Q: The target is an SCP-2 sterol transfer family protein from a Hyphomicrobiaceae bacterium.

Target sequence: MVVDLFSKEWMVRFQNEWNNEPELARDLAHIKFNSNIAYGFKGEPDPRGIIQVVKGKVTSAVDYDAELCDWEINWDLRAEPEDWQSWFKNPPGMIAVGMAYTSGKLVFKQGDYAAMIKDPRIAGPFVKSFSVMARVWM

Starting minibinder: NSASSTSAETRPAVAEMRFFYELAKETVTEDYAEEWKEFAEEAFREVVEMVDDDELIEILEEELEEVAAELEEIERRRRR

Computed backbone of the complex, before any changes:
């Protein structure tokens, strides 16, 4: 119904929605959060899209190309397309995200899930980002 | 697929909530006690939507109160 998931256009729209969400950009700015976060599908060698977060705000958003992108990937999140779509229809909270991780529906190809959930200042915004992605998908 | 009044998500949701309680108790520090408390309360509100067994909800709420009390004590120590 909208642009393809994790395409360049989708990633730029995601950047805009992220930067306009206080529970994401503002909260992560409080802790000066910096990270490069990639998104994609299970079973593919590369992610489909990547964002660069600097002090809580997304400063770059692109479709991923291993030959052109020299960014370190700090987080690489993979799921089946239908699982992404399901979460966009009914955005998960912390419990549902944890269940998705435990069941293998949400895979951290890069990044340490356990380390993330041990810091609620990061875990909260992480969970919120699924609601933000849902706004882009629609 | 379960035909009972219990949600198919009940057992996984309860297990995840209890794992979260243990994680909070294991990792909380003076600096993050309030954040953990807020996070646990939000997680509990989510679990209430997934669990359709009132007795289990009451048990989980009692466990939340115990965790919250421990976190509040850590926060009081920080203010000294």
């Amino acid at each position: 119904m909208v642009v393809d998931l994790f395409s360049k256009e989708w990633m730029v729209r995601f950047q805009n929605e992220w930067n306009n969400e206080p529970e994401l950009a503002r909260d992560l700015a409080h802790i000066k959060f910096n990270s490069n976060i990639a998104y994609g599908f299970k079973g593919e060698p590369d992610p489909r899209g990547i964002i660069q977060v600097v002090k809580g705000k997304v400063t770059s958003a692109v479709d991923y190309d291993a030959e052109l992108c020299d960014w370190e990937i700090n987080w690489d999140l993979r799921a089946e397309p239908e699982d992404w779509q399901s979460w966009f229809k009914n955005p998960p909270g912390m419990i549902a995200v944890g269940m998705a991780y435990t069941s293998g529906k949400l895979v951290f190809k890069q990044g340490d899930y356990a380390a993330m959930i041990k810091d609620p200042r990061i875990a909260g915004p992480f969970v919120k980002s699924f609601s933000v992605m849902a706004r882009v998908w629609m | 697929n379960s035909a009972s009044s219990t949600s198919a998500e009940t057992r996984p949701a309860v297990a995840e909530m209890r794992f979260f309680y243990e994680l909070a108790k294991e990792t909380v520090t003076e600096d993050y006690a309030e954040e953990w408390k807020e996070f646990a309360e939000e997680a509990f509100r989510e679990v209430v939507e997934m669990v359709d067994d009132d007795e289990l909800i009451e048990i989980l709420e009692e466990e939340l109160e115990e965790v919250a009390a421990e976190l509040e004590e850590i926060e009081r120590r920080r203010r000294r």

A: All structures and effects on binding here are computed from a model of the interface, and none is measured.

Q: Trial 1 makes the changes A13D and E35P. In the binder's first helix, A13 only grazes target I95 and M99, while E35 in the second rests against target P120. What happens?

A: Predicted affinity falls, and the binder has no reliable placement. Proline may disrupt the helix, or aspartate may sit poorly beside nonpolar side chains. The starting design remains the reference, the best so far.

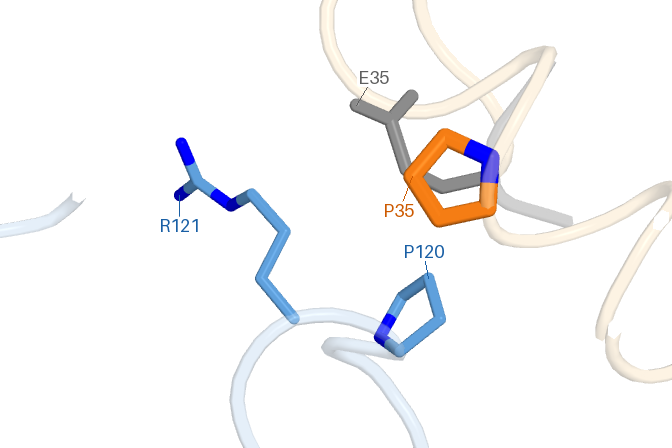
E35P near target P120 and R121, with the old side chain in gray, the new one in orange and target residues in blue. Here and below, any dashes link polar atoms that lie close in one sampled model; only those that persist from model to model count as bonds in the text.

Q: Trial 2 is T27H, in the first helix, where the threonine touches target K118. How does it fare?

A: Predicted affinity rises, and H27 joins the reference. The histidine meets the same lysine, so the contacts alone do not explain the gain, though a flat ring may cover more of the lysine's long side chain.

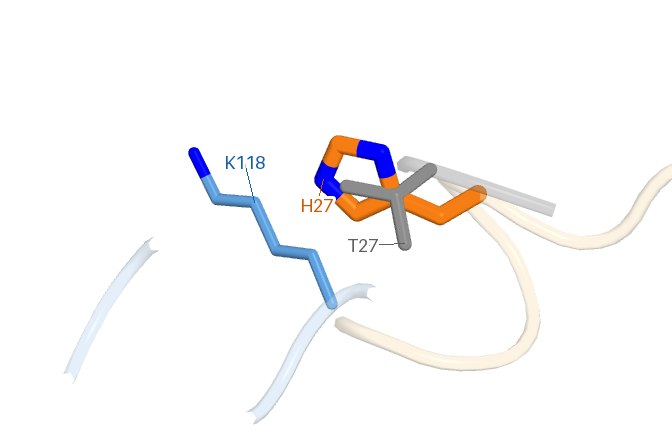
T27H beside target K118.

Q: Trial 3 pairs L23V with Y32L. L23, in the first helix, lies against target I117 and K118. Y32, in the following loop, touches target P120 and R121 and hydrogen-bonds to the arginine. What is the result?

A: A large rise in predicted affinity, so both changes are carried forward. V23 keeps the same partners, and L32 touches R121 without the hydrogen bond, which therefore looks dispensable. Smaller side chains may let the binder settle more snugly, but neither change can be credited separately.

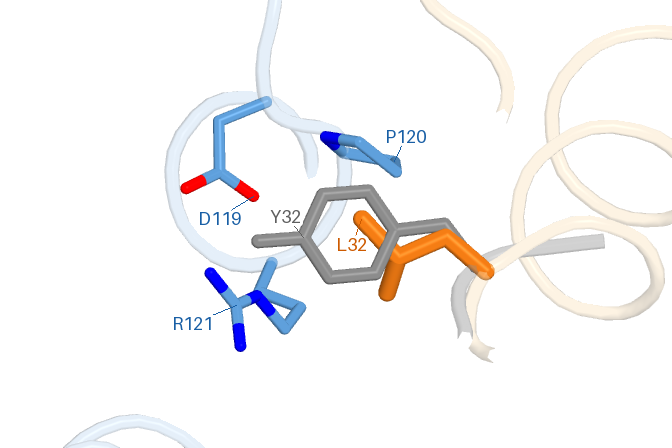
Y32L with target D119, P120 and R121.

Q: Trial 4 tries W36F in the second helix, where the tryptophan sits against target K118 and P120. What does that do?

A: Predicted affinity falls sharply, with no dependable binding arrangement, and W36 stays. Phenylalanine is still aromatic, but probably too small to replace the broad surface that tryptophan lays across the lysine and proline.

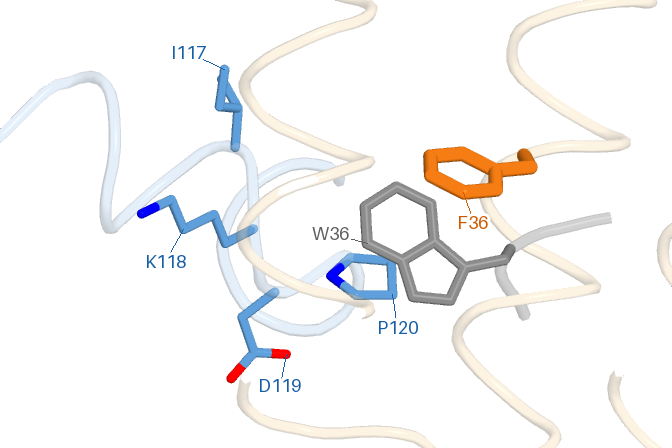
W36F overlaid on the reference pose, near target K118 and P120.

Q: Trial 5 combines E16V and F39L. From the first helix, E16 contacts target I95, G98 and M99; from the second, F39 contacts target M94, P120, A123 and G124. Which way does it go?

A: Predicted affinity rises, and this becomes the reference. V16 keeps the glutamate's partners, L39 retains only M94 and P120, and binder L32 now reaches P120 too. Taking a charge off a nonpolar patch is a plausible benefit, although the leucine could also contribute.

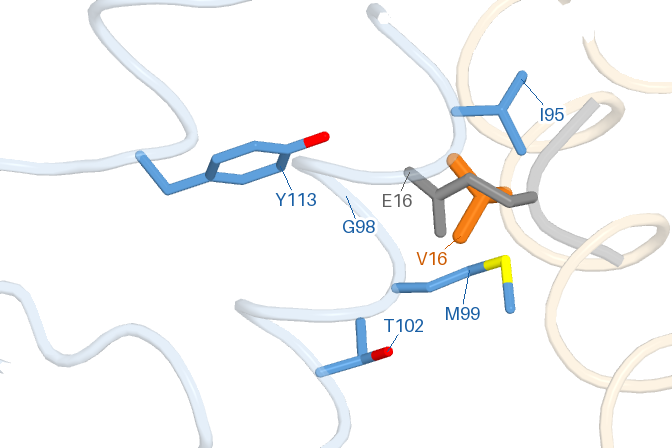
E16V among target I95, G98 and M99.

Q: Trial 6 brings E9Q and E46I. E9, in the first helix, touches target M99. E46, in the second, leans on target G93 and I95 and hydrogen-bonds to the backbone of G93, M94, I95 and A96. What follows?

A: There is a steep fall in predicted affinity, the binder's position becomes uncertain, and both changes are dropped. The glutamate at 46 appears to cap the start of a target helix, where exposed backbone NH groups favor a negative charge. Isoleucine cannot do that, making it the likelier cause, though E9Q is not tested alone.

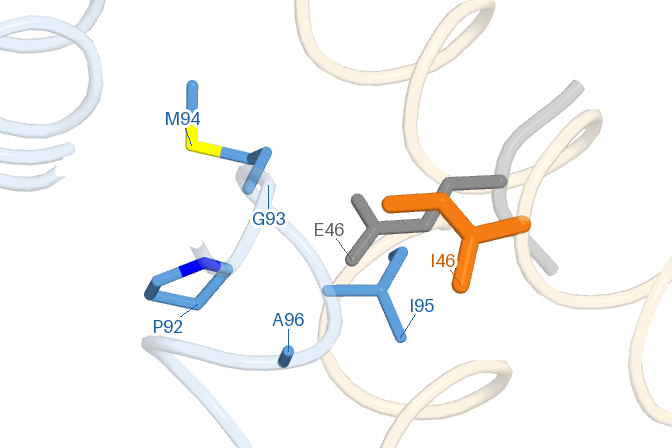
E46I overlaid on the reference pose, facing target G93, M94, I95 and A96.

Q: In trial 7, A13V replaces the alanine that skims target I95 and M99, and H27T restores threonine in place of the histidine on target K118. How does it compare?

A: Predicted affinity falls, so the reference stands. V13 rests on M99, and T27 still touches K118. Undoing the gain of trial 2 could account for the loss, leaving the valine's own effect unclear.

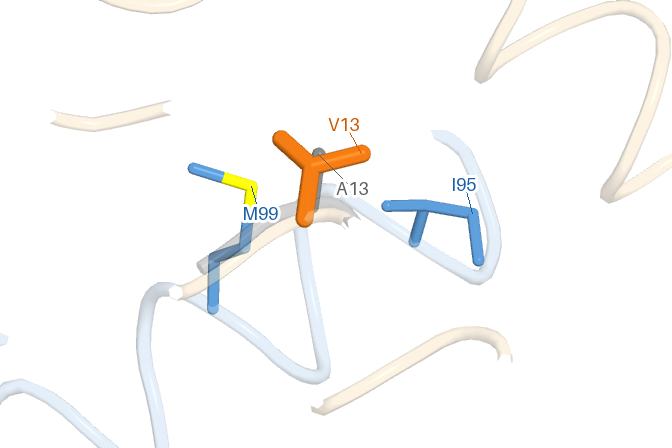
A13V next to target I95 and M99.

Q: Trial 8 is L56V, in the binder's third helix, where the leucine has no lasting contact with the target. What is the effect?

A: Predicted affinity is essentially unchanged, and L56 is retained. The valine also stays off the target, and the binder's fold seems to tolerate the shorter side chain.

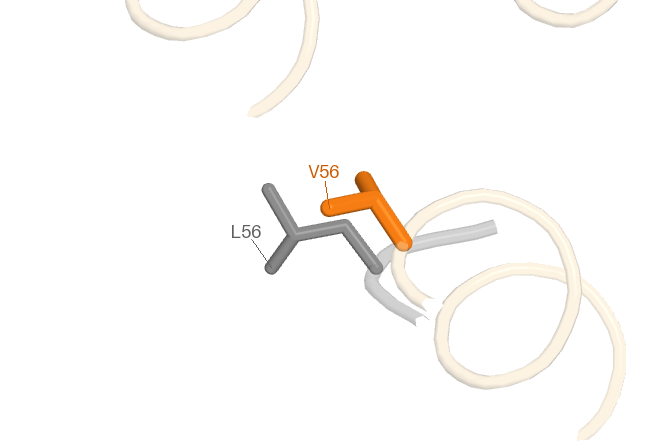
L56V, with no target residue near enough to be shown.

Q: Trial 9 makes F19Y and H27F in the first helix, where F19 touches target I117 and H27 touches target K118. What comes of it?

A: Predicted affinity holds about level, and neither change is adopted. Each new ring keeps its predecessor's partner. Unless opposing effects cancel, this suggests that position 19 has room for a hydroxyl and that position 27 benefits from a ring more than from histidine's polar atoms.

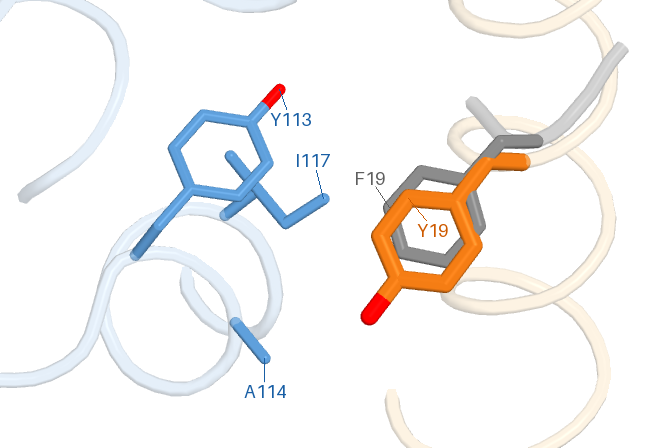
F19Y near target Y113, A114 and I117.

Q: Trial 10 tries F20L. In the reference, this first-helix phenylalanine lies against target M94 and I117. What happens?

A: Predicted affinity hardly moves, and the reference keeps F20. Leucine touches I117 but no longer M94, so a medium-sized nonpolar side chain appears sufficient here.

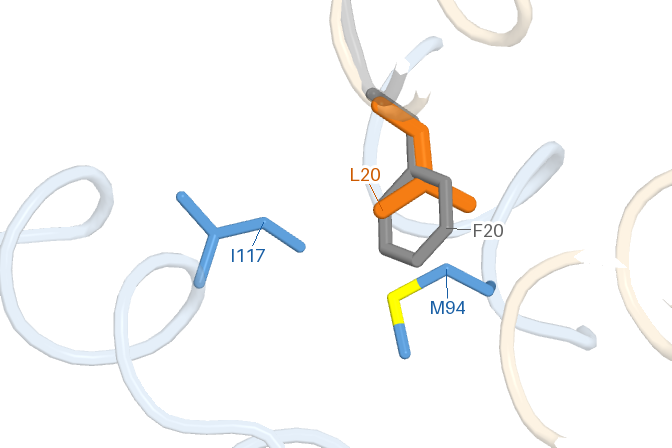
F20L with target M94 and I117.

Q: Trial 11 joins F20W to L39F. F20 contacts target M94 and I117, and L39 contacts target M94 and P120. How does the pair do?

A: Predicted affinity falls, and the pair is set aside. Yet W20 keeps its partners, adds target A123 and hydrogen-bonds to target Y113, while F39 regains A123 and G124. The added contacts do not explain a loss; perhaps the large rings crowd each other around M94 and A123.

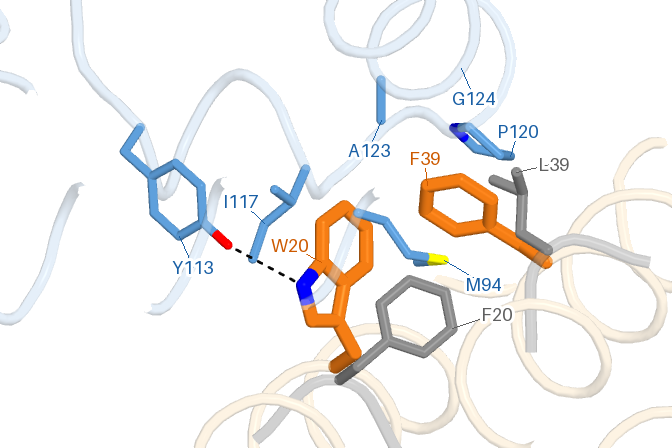
L39F and F20W around target M94, Y113, I117, P120, A123 and G124.

Q: Trial 12 makes E46K and M50S in the second helix. E46 bonds to the target backbone from G93 to A96, and M50 covers target I95, A96 and M99. What is the outcome?

A: Predicted affinity falls a long way, no credible complex emerges, and the reference is unchanged. Lysine brings a positive charge to backbone groups that favor a negative one, and serine gives up methionine's nonpolar reach. Either could be responsible.

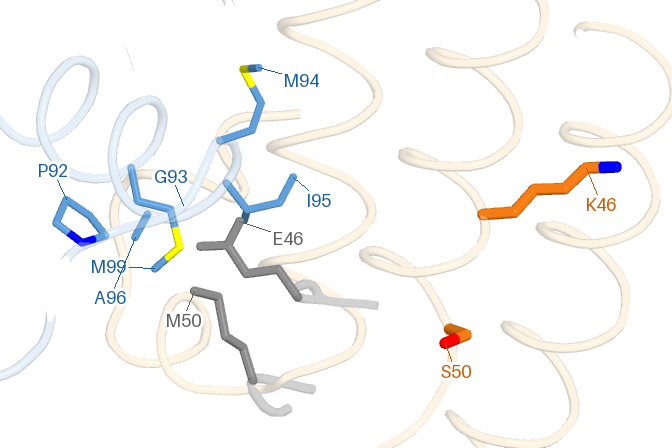
E46K and M50S overlaid on the reference pose, near target G93, M94, I95, A96 and M99.

Q: Trial 13 pairs M17D in the first helix with A43G in the second. Both original residues touch target I95. What results?

A: The fall in predicted affinity is large, and the model cannot place the binder with assurance, so M17 and A43 stay. Aspartate would put a charge against the isoleucine, while glycine removes a methyl group and tends to loosen a helix. Both may spoil the nonpolar cradle around I95.

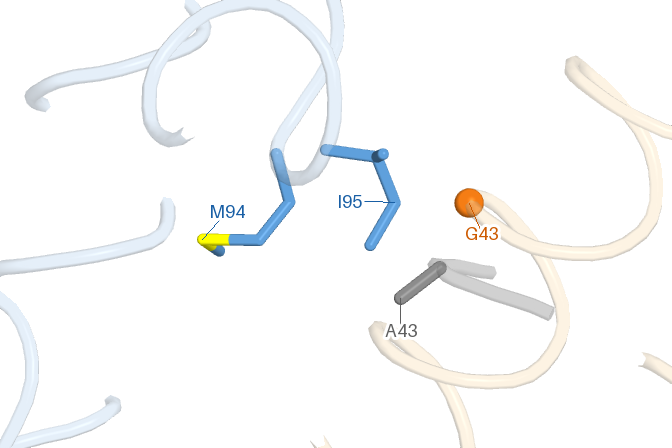
A43G overlaid on the reference pose, beside target M94 and I95.

Q: Trial 14 is V16F with F20H. V16 sits on target I95, G98 and M99, and F20 on target M94 and I117. How does that turn out?

A: Predicted affinity falls, and neither change is kept. Both new residues retain those partners, and F16 also reaches target T102. However, binder M17 loses I95, and binder M50 loses I95 and M99. The bulky phenylalanine may wedge the surfaces apart, or histidine may be too polar for its surroundings.

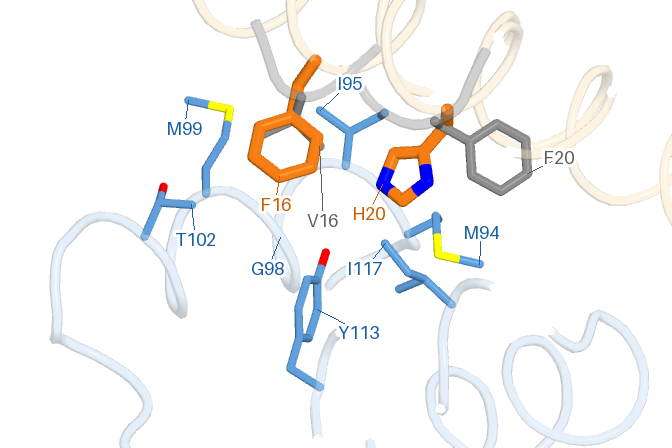
V16F and F20H with target M94, I95, G98, M99, T102 and I117.

Q: Trial 15 makes V23S and E46F. V23 touches target I117 and K118, and E46 hydrogen-bonds to the target's G93 to A96 backbone. What happens?

A: Predicted affinity falls heavily, with no trustworthy pose, so the reference holds. Serine offers I117 little nonpolar surface, and phenylalanine cannot stand in for the glutamate's hydrogen bonds. Every replacement of E46 accompanies a large loss, which points to its importance, although each comes with another change.

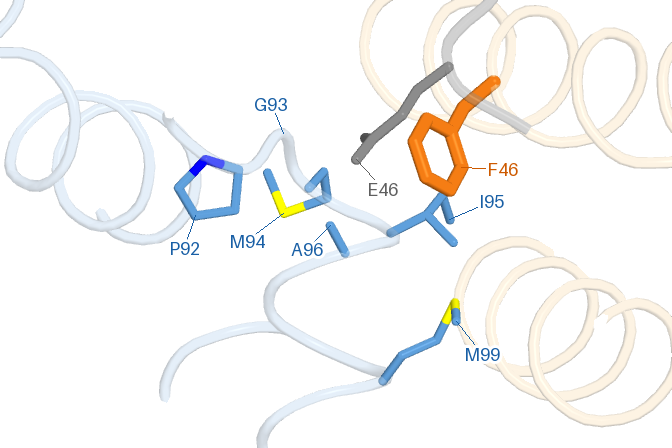
E46F facing target G93, M94, I95 and A96.

Q: Trial 16 combines L32G and A43F. The loop leucine touches target P120 and R121, and the alanine touches target I95. What is the effect?

A: Predicted affinity falls substantially, and both changes are discarded. G32 has no sustained target contact. F43 touches I95 and M94, and binder E42 and E46 now meet M94 as well. Meanwhile binder M17 loses I95, F20 loses M94, and E46 loses its hydrogen bond to G93. The ring probably forces a shift in a tight space, and the glycine may add to the damage.

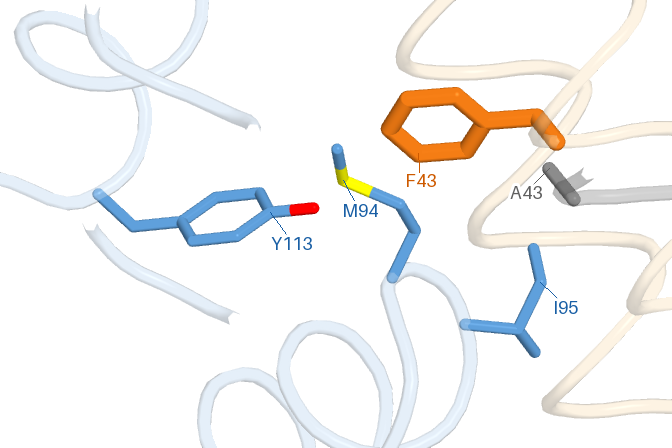
A43F near target M94, I95 and Y113.

Q: Which design is best overall?

A: The reference from trial 5, carrying E16V, L23V, H27 in place of threonine, Y32L and F39L. Its modelled interface is confident, and its predicted affinity is far above the starting design's.

Final sequence: NSASSTSAETRPAVAVMRFFYEVAKEHVTEDLAEEWKELAEEAFREVVEMVDDDELIEILEEELEEVAAELEEIERRRRR

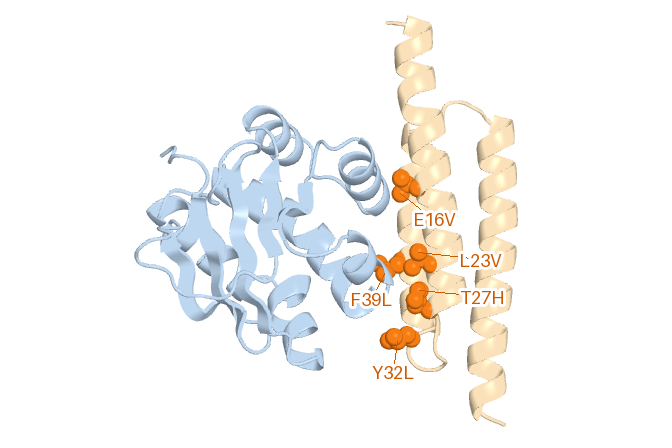
The whole final complex, with the target in pale blue, the binder in pale orange and side chains that differ from the start as orange spheres.

Q: What does this target want from a binder?

A: The predictions favor close-fitting nonpolar contact with two patches, plus a polar anchor. Around target M94, I95 and M99, they favor compact V16, small A43 and methionines at 17 and 50, with binder E46 accepting hydrogen bonds from the G93 to A96 backbone. Along target I117 to R121, they favor tryptophan at 36, a ring at 27 and 19, and modest aliphatic residues at 23, 32 and 39. Position 20 takes phenylalanine or leucine.

They disfavor shrinking W36. Less certainly, because the evidence comes from paired changes, they disfavor replacing E46, putting charged or small polar residues on the nonpolar patches, placing proline or glycine at the interface, and adding bulk at 16, 20, 39 or 43. Extra contacts alone do not ensure higher predicted affinity.